# Designing a nanobody against Rickettsia prowazekii RP549

The target was RP549, an uncharacterized protein from Rickettsia prowazekii.

Target sequence, possibly one domain: MKEKNILFFFSFLINYLDNLSKNFCFRDYISFELNLLAETGYKLDLTKCCVSHVTTDLTYVSPKSARALSYKVGKPYRDKLLILPKFLLAKDSEITLEEKKQALTLTNYFFNRYLFHNNRQVKAREEFIEYITNI

Starting nanobody: EVQLVESGGGVVQPGGSLRLSCAASGFTDDVYGLYWYRQAAGIERELIASILFDGSTSYADSVKGRFTISRDNSENTMYLQMNSLRAEDTGLYYCVKKYLVVDDDGDVEEYEHWGQGTLVTVSS

A model of the two together, with the target as the first chain:
């Protein structure tokens, strides 16, 4: 995504939510960020553990490969892995504050590594995140 | 370096048994999975059995109750005992290892190695 498009996107989103206030859905926003990563070539694969192939107990994401790891497989390396927030695997669960932090940490890592090229882009997203946490 | 060599394939009649072996170097990794895949002509490869580093096993429904995966760490060998063989079990059987490595930068990497396969033919 071009630098100008990223800056316009977050500014647009802030203005849009200001006009609609209190209609924000965090689950839809995280899904959007994950889809944006996918559309730009950095799709996370959260369907199964990349070692054991199990589809249950997916607990971590590899920062290098963007693939999920089960609890059993990832636990010995948990200090080097990202947390896979549980609400991404369960359609109707309530999202805890900790899960929100985990999700933003997850997408922040890949945005900074692959999409953001300057501090203005990083700050535009940070301003949006601060906005949604105060509404 | 991981090297995987399958053996024990052959021709057998329906209802018969075979034992496949996979000699594998590199069982010293902390986190790994060992797998048997099979591929019949014109069909995609199918995962049929697995054994993880903690000893837990899993089987495809098509082989459950007939096939048994095991390993012998002292000989660096994985086995597949195949009983009550059927014509649909005919195919090329692959030994596979998937494992995690921490690289020089401290990042977790995932690796996958395949053997060349051993042929099993079940025919009357």
């Amino acid at each position: 995504m071009k630098e100008k498009n990223i800056l316009f996107f977050f500014s647009f989103l802030i203005n849009y939510l200001d006009n609609l206030s209190k209609n924000f859905c965090f689950r839809d926003y995280i899904s959007f960020e994950l889809n944006l990563l996918a559309e730009t070539g950095y799709k996370l694969d959260l369907t199964k553990c990349c070692v054991s192939h199990v589809t249950t107990d997916l607990t971590y994401v590899s920062p290098k490969s963007a693939r999920a790891l089960s609890y059993k497989v990832g636990k010995p390396y948990r200090d080097k892995l990202l947390i896979l927030p549980k609400f991404l695997l369960a359609k109707d669960s309530e999202i805890t504050l900790e899960e929100k932090k985990q999700a933003l940490t997850l997408t922040n890592y890949f945005f900074n590594r692959y999409l953001f090229h300057n501090n203005r882009q990083v700050k535009a997203r940070e301003e949006f995140i601060e906005y949604i946490t105060n509404i | 370096e991981v090297q995987l060599v399958e053996s024990g394939g052959g021709v057998v009649q329906p209802g018969g048994s075979l034992r496949l072996s996979c000699a594998a170097s590199g069982f010293t990794d902390d986190v790994y999975g060992l797998y048997w895949y099979r591929q019949a002509a014109g069909i995609e490869r199918e995962l049929i059995a697995s054994i993880l580093f903690d000893g837990s096993t899993s089987y495809a429904d098509s082989v459950k109750g007939r096939f048994t995966i095991s390993r012998d760490n002292s000989e660096n060998t994985m086995y597949l005992q195949m009983n009550s063989l059927r014509a649909e079990d005919t195919g090329l059987y692959y030994c596979v290892k998937k494992y995690l490595v921490v690289d020089d930068d401290g990042d977790v990497e995932e690796y996958e190695h395949w053997g060349q396969g051993t042929l099993v033919t079940v025919s009357s």

The target's site included a loop around Val51, a hydrophobic patch of Val73, Tyr77 and Leu81, and the basic residues Lys64, Arg67, Lys72 and Lys80. Numbering is sequential along each chain, not by an antibody scheme.

Each round made replacements in the best binder so far, called the reference. All structures and binding effects came from computation, not measurement.

## Round 1: p.Ser56Ile+p.Val102Ile

Once p.Ser56Ile+p.Val102Ile was introduced, predicted binding stayed about the same, and the starting design remained the reference. In CDR2, Ile56 lacked the hydroxyl with which serine had hydrogen-bonded to target Lys72. In CDR3, Ile102 lay against target Tyr77 and Lys80, as valine had.

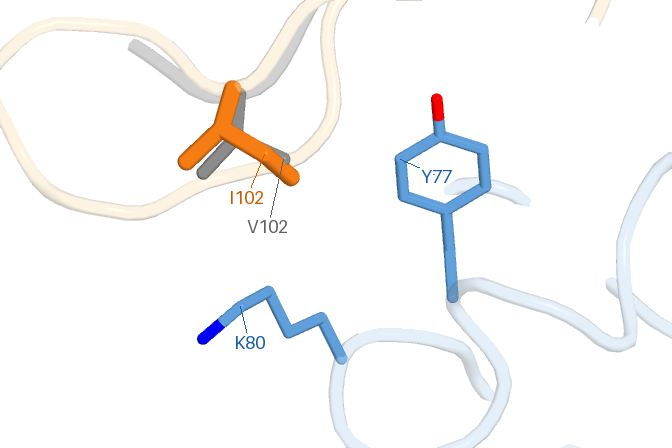
Replacement p.Val102Ile, with the old side chain gray, the new one orange, and target Tyr77 and Lys80 blue. The close-ups each come from a single predicted structure, whose polar contacts are dashed; the text counts only contacts that most of the models share.

## Round 2: p.Val31Ala+p.Leu34Met+p.Ser56Ile

In silico, p.Val31Ala+p.Leu34Met+p.Ser56Ile lowered affinity sharply and was discarded. Val31 in CDR1 had rested on target Val73, Pro76 and Tyr77, while binder Leu34 had made no lasting contact. The variant could not be placed reliably on the target, leaving the cause unclear.

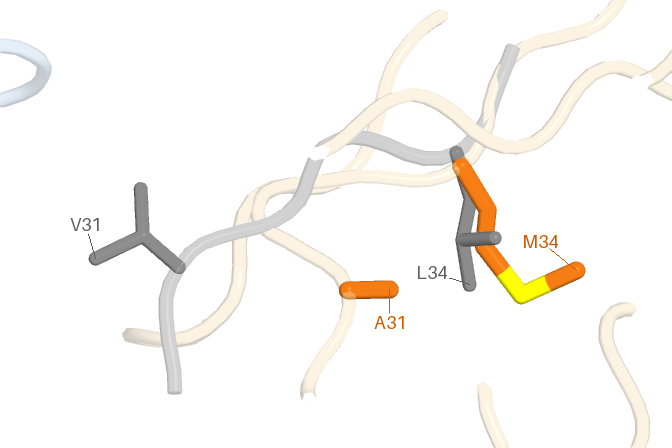
Replacements p.Val31Ala+p.Leu34Met, with the old binder superimposed on the new pose.

## Round 3: p.Val31Pro+p.Lys98Asn+p.Asp107Gly

Variant p.Val31Pro+p.Lys98Asn+p.Asp107Gly had far lower predicted affinity than the reference and was dropped. No dependable complex emerged. Proline may have distorted CDR1, or the shorter Asn98 may have missed lysine's hydrogen bond to target His53.

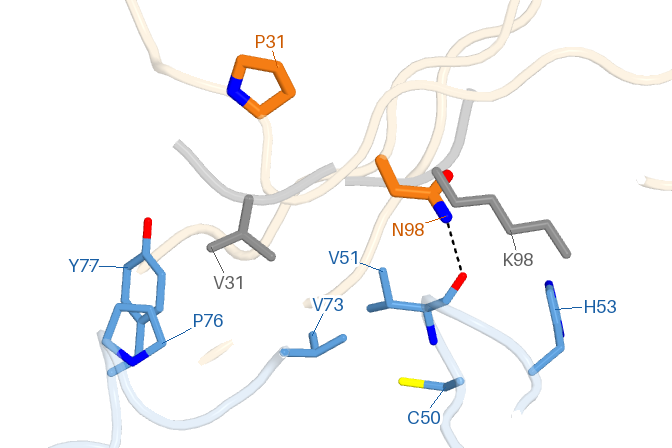
Replacements p.Val31Pro+p.Lys98Asn, with target residues including His53, Val73 and Tyr77.

## Round 4: p.Tyr35Gln+p.Phe53Glu+p.Val108Leu

With p.Tyr35Gln+p.Phe53Glu+p.Val108Leu installed, the binder was predicted to be roughly equivalent, so the reference stood. Binder position 35 traded a hydrogen bond to the target's Val51 backbone for one to His53. The new Glu53 still leaned on target Lys72 and added a salt bridge, while Leu108 kept valine's partners. Each position plausibly retained its role.

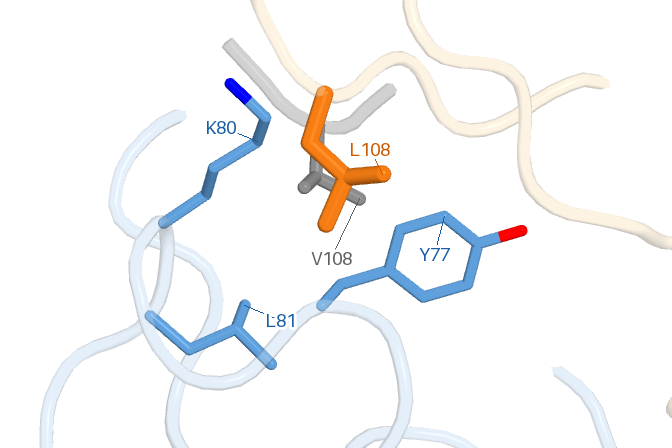
Replacement p.Val108Leu, with target Tyr77, Lys80 and Leu81.

## Round 5: p.Leu52Trp+p.Phe53Tyr+p.Val102Met

The model's output for p.Leu52Trp+p.Phe53Tyr+p.Val102Met was severely impaired binding, and the reference was kept. The original side chains had met target Ser52, Lys72, Tyr77 and Lys80. Three larger ones may have crowded the interface, but there was no trustworthy structure to confirm this.

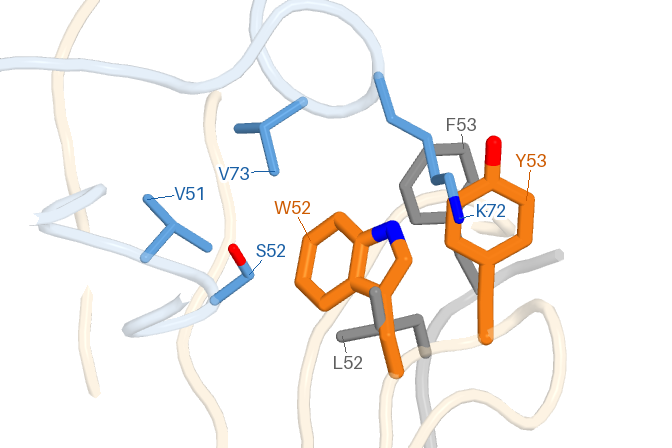
Replacements p.Leu52Trp+p.Phe53Tyr, with target Val51, Ser52, Lys72 and Val73.

## Round 6: p.Val31Ala+p.Leu52Ser

When p.Val31Ala+p.Leu52Ser went into the binder, predicted affinity rose greatly, giving a new reference. Binder Ala31 kept only target Val73, and position 52 now just grazed target Ser52 and Val54. Meanwhile, binder Leu100 gained hydrophobic contacts with target Leu69 and Val73.

The smaller side chains may have let CDR3 settle more snugly. Neither was tested alone, and Ala31 had also appeared in the unfavorable round 2.

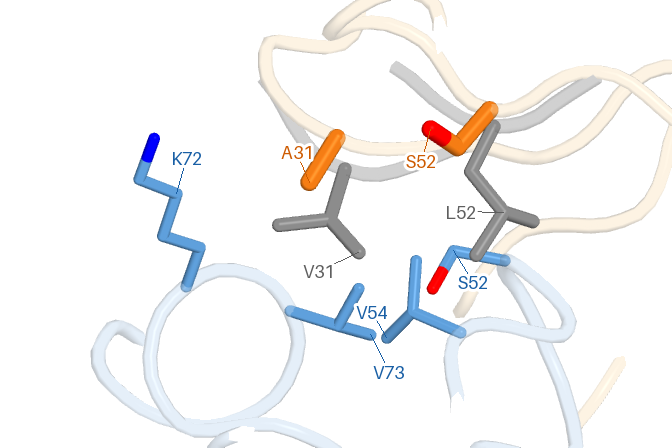
Replacements p.Val31Ala+p.Leu52Ser, with target Ser52, Val54, Lys72 and Val73, and the old binder superimposed on the new pose.

## Round 7: p.Tyr32Asn+p.Gly33His+p.Lys98Met

Once p.Tyr32Asn+p.Gly33His+p.Lys98Met was introduced, the modelled interaction weakened greatly, and the variant was set aside. Binder His33 pressed against target Val51 and Val73, while binder Ala31 and Phe53 lost their packing. A ring in place of glycine may have displaced these neighbors.

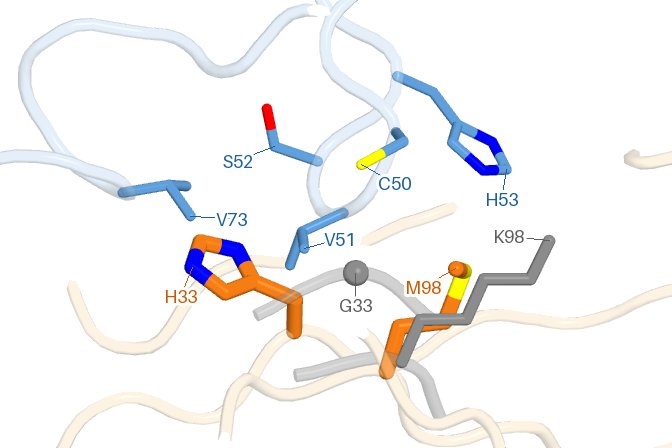
Replacements p.Gly33His+p.Lys98Met, with target residues including Val51, His53 and Val73.

## Round 8: p.Ser56Ile+p.Ser58Gly+p.Asp107Glu

In silico, p.Ser56Ile+p.Ser58Gly+p.Asp107Glu raised affinity, and all three were carried forward. Binder Ile56 made hydrophobic contact with target Val54, which serine had only brushed, and Gly58 gave up a marginal contact with target His53. Glu107, one carbon longer than aspartate, reached a salt bridge with target Arg113. Either new contact could have helped.

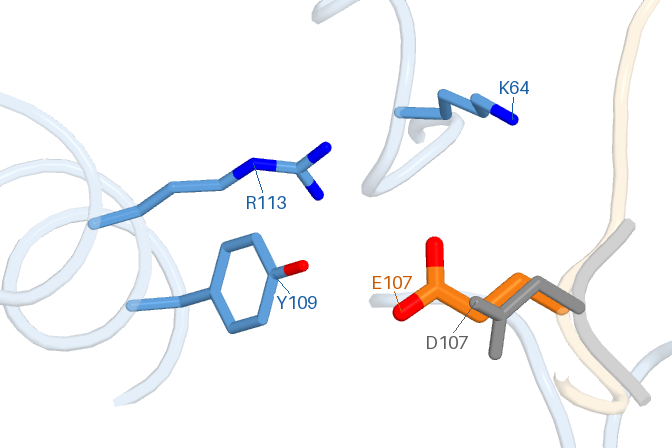
Replacement p.Asp107Glu, with target Lys64, Tyr109 and Arg113.

## Round 9: p.Ala31Val+p.Leu34Met+p.Gly106Asp

Variant p.Ala31Val+p.Leu34Met+p.Gly106Asp had far lower computed affinity than the reference and was rejected. Binder Asp106 paired with target Lys80, and Val31 reached target Lys72. However, binder Phe53 lost its packing against that same Lys72, and binder Glu110 lost its salt bridge to target Arg67. The losses apparently outweighed the gains.

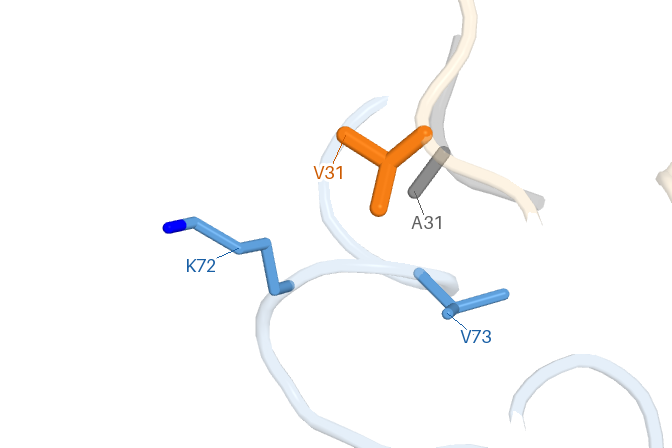
Replacement p.Ala31Val, with target Lys72 and Val73.

## Round 10: p.Asp54Tyr+p.Lys98Phe+p.Glu110Asp

With p.Asp54Tyr+p.Lys98Phe+p.Glu110Asp installed, the binder was predicted to be far inferior and was not kept. Its placement was uncertain. Tyr54 removed the charge that had paired with target Lys72, and Phe98 added bulk where lysine had met target Val51. Asp110 may have been too short for glutamate's bonds to target Ser62, Ser65 and Arg67.

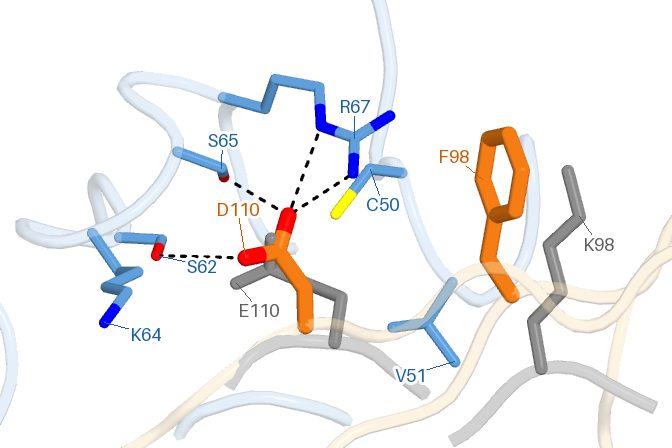
Replacements p.Lys98Phe+p.Glu110Asp, with target residues including Val51, Ser62, Ser65 and Arg67.

## Round 11: p.Asp29Pro+p.Val102Ile+p.Tyr111Val

The model's output for p.Asp29Pro+p.Val102Ile+p.Tyr111Val was slightly improved binding, making this the reference. Binder Pro29 skimmed target Tyr77, Ile102 kept valine's partners, and position 111 still made no steady contact. The binder's Gly106 backbone gained a hydrogen bond to target Lys80. That bond had also accompanied Ile102 in round 1, without a net benefit.

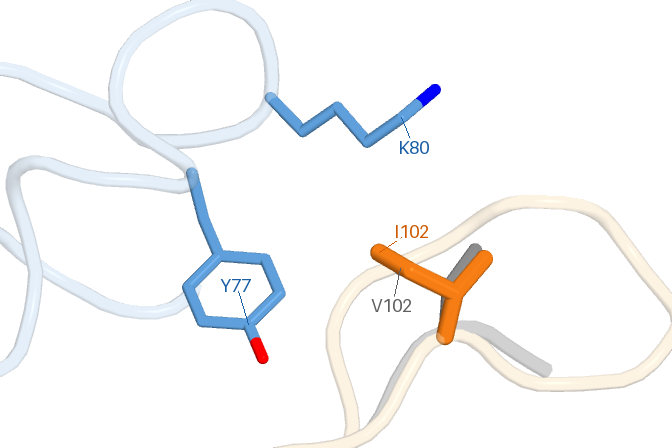
Replacement p.Val102Ile, with target Tyr77 and Lys80.

## Round 12: p.Gly33Ala+p.Ile102Val

When p.Gly33Ala+p.Ile102Val went into the binder, predicted affinity fell steeply, and the reference stood. Ala33 pressed on target Val51 and Ser52, binder Tyr35 and Leu47 lost interactions with target His53, and binder Lys98 approached the like-charged target Arg67. Since Val102 had served in earlier references, crowding at position 33 was the likelier cause, consistent with round 7.

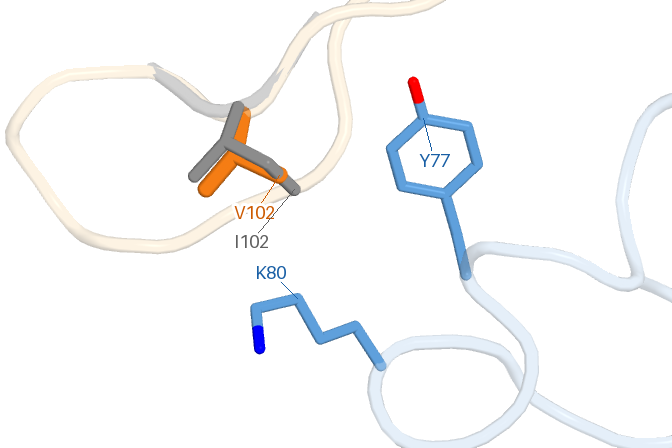
Replacement p.Ile102Val, with target Tyr77 and Lys80.

## Round 13: p.Pro29Ser+p.Ile102Glu

Once p.Pro29Ser+p.Ile102Glu was introduced, the computed interaction remained about as strong, leaving the reference unchanged. Binder Ser29 made no lasting contact. Glu102 lost isoleucine's packing against target Tyr77 but formed a salt bridge with target Lys80, possibly an even trade.

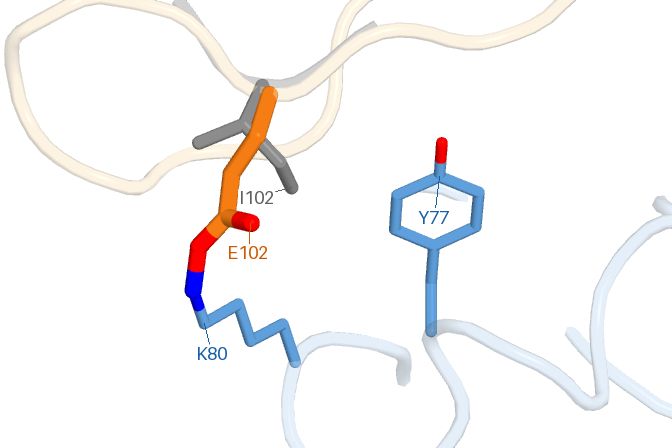
Replacement p.Ile102Glu, with target Tyr77 and Lys80.

## Round 14: p.Leu100Met+p.Val108Asp

In silico, p.Leu100Met+p.Val108Asp lowered affinity drastically and was discarded. Binder Leu100 had nestled among target Val51, Leu69, Val73 and Tyr77, and binder Val108 against target Tyr77, Lys80 and Leu81. No reliable complex resulted, but burying a charge there could have been costly, as could exchanging branched leucine for flexible methionine.

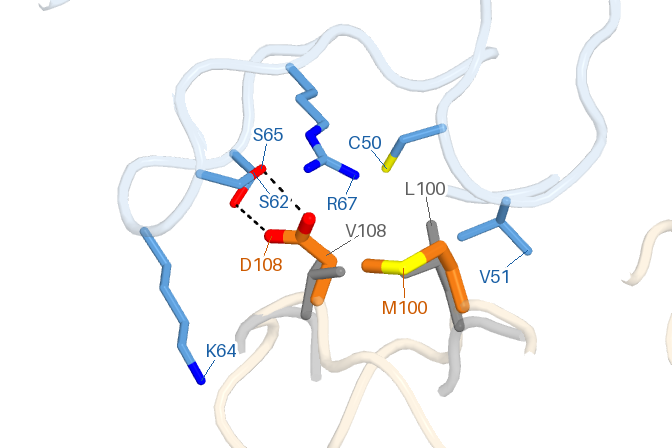
Replacements p.Leu100Met+p.Val108Asp, with target residues including Val51, Lys64 and Arg67, and the old binder superimposed on the new pose.

## Round 15: p.Ala31Val+p.Leu34Met+p.Val101Gly

Variant p.Ala31Val+p.Leu34Met+p.Val101Gly had predicted affinity similar to the reference and was not adopted. Binder Val31 met target Val73 as alanine had, Met34 made no steady contact, and Gly101 grazed target Tyr77. Round 9 shared the first two replacements, so suspicion for that loss fell on p.Gly106Asp, although the references differed.

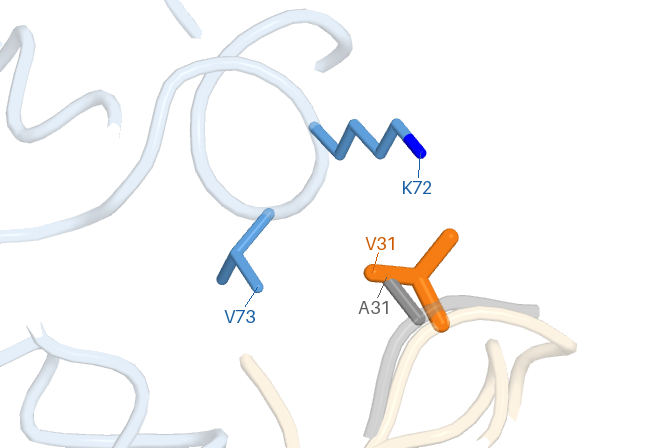
Replacement p.Ala31Val, with target Lys72 and Val73.

## The best design and what the target favored

The round 11 design was best overall and was predicted to bind far better than the start. It carried p.Asp29Pro+p.Val31Ala+p.Leu52Ser+p.Ser56Ile+p.Ser58Gly+p.Val102Ile+p.Asp107Glu+p.Tyr111Val. Its interface was modelled with confidence, though the salt bridge to target Arg113 was no longer among its contacts.

Final sequence: EVQLVESGGGVVQPGGSLRLSCAASGFTPDAYGLYWYRQAAGIERELIASISFDGITGYADSVKGRFTISRDNSENTMYLQMNSLRAEDTGLYYCVKKYLVIDDDGEVEEVEHWGQGTLVTVSS

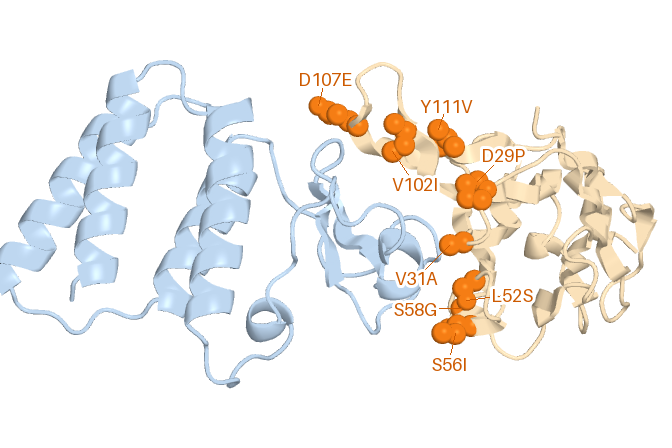
The final complex, with the target pale blue, the binder pale orange, and side chains that differ from the start as orange spheres.

The predictions favored branched hydrophobic CDR3 residues around target Tyr77: leucine at binder position 100, valine or leucine at 108, and isoleucine or valine at 102, where glutamate was also tolerated. Acidic side chains matched the basic surroundings, with binder Asp54 pairing with target Lys72, binder Asp103 and Glu109 with target Lys64, and binder Glu110 with target Arg67. Binder Tyr35, Leu47, Ser50 and Ile56 held the target's Val51 loop through packing and the tyrosine's hydrogen bonds.

The predictions also favored small side chains at binder positions 31 and 52 together, and keeping glycine at 33 and 106. The changes to avoid, inferred from combined replacements, were added bulk at 33 or 52, a charge at 106 or 108, and removing or shortening the acids at 54 and 110.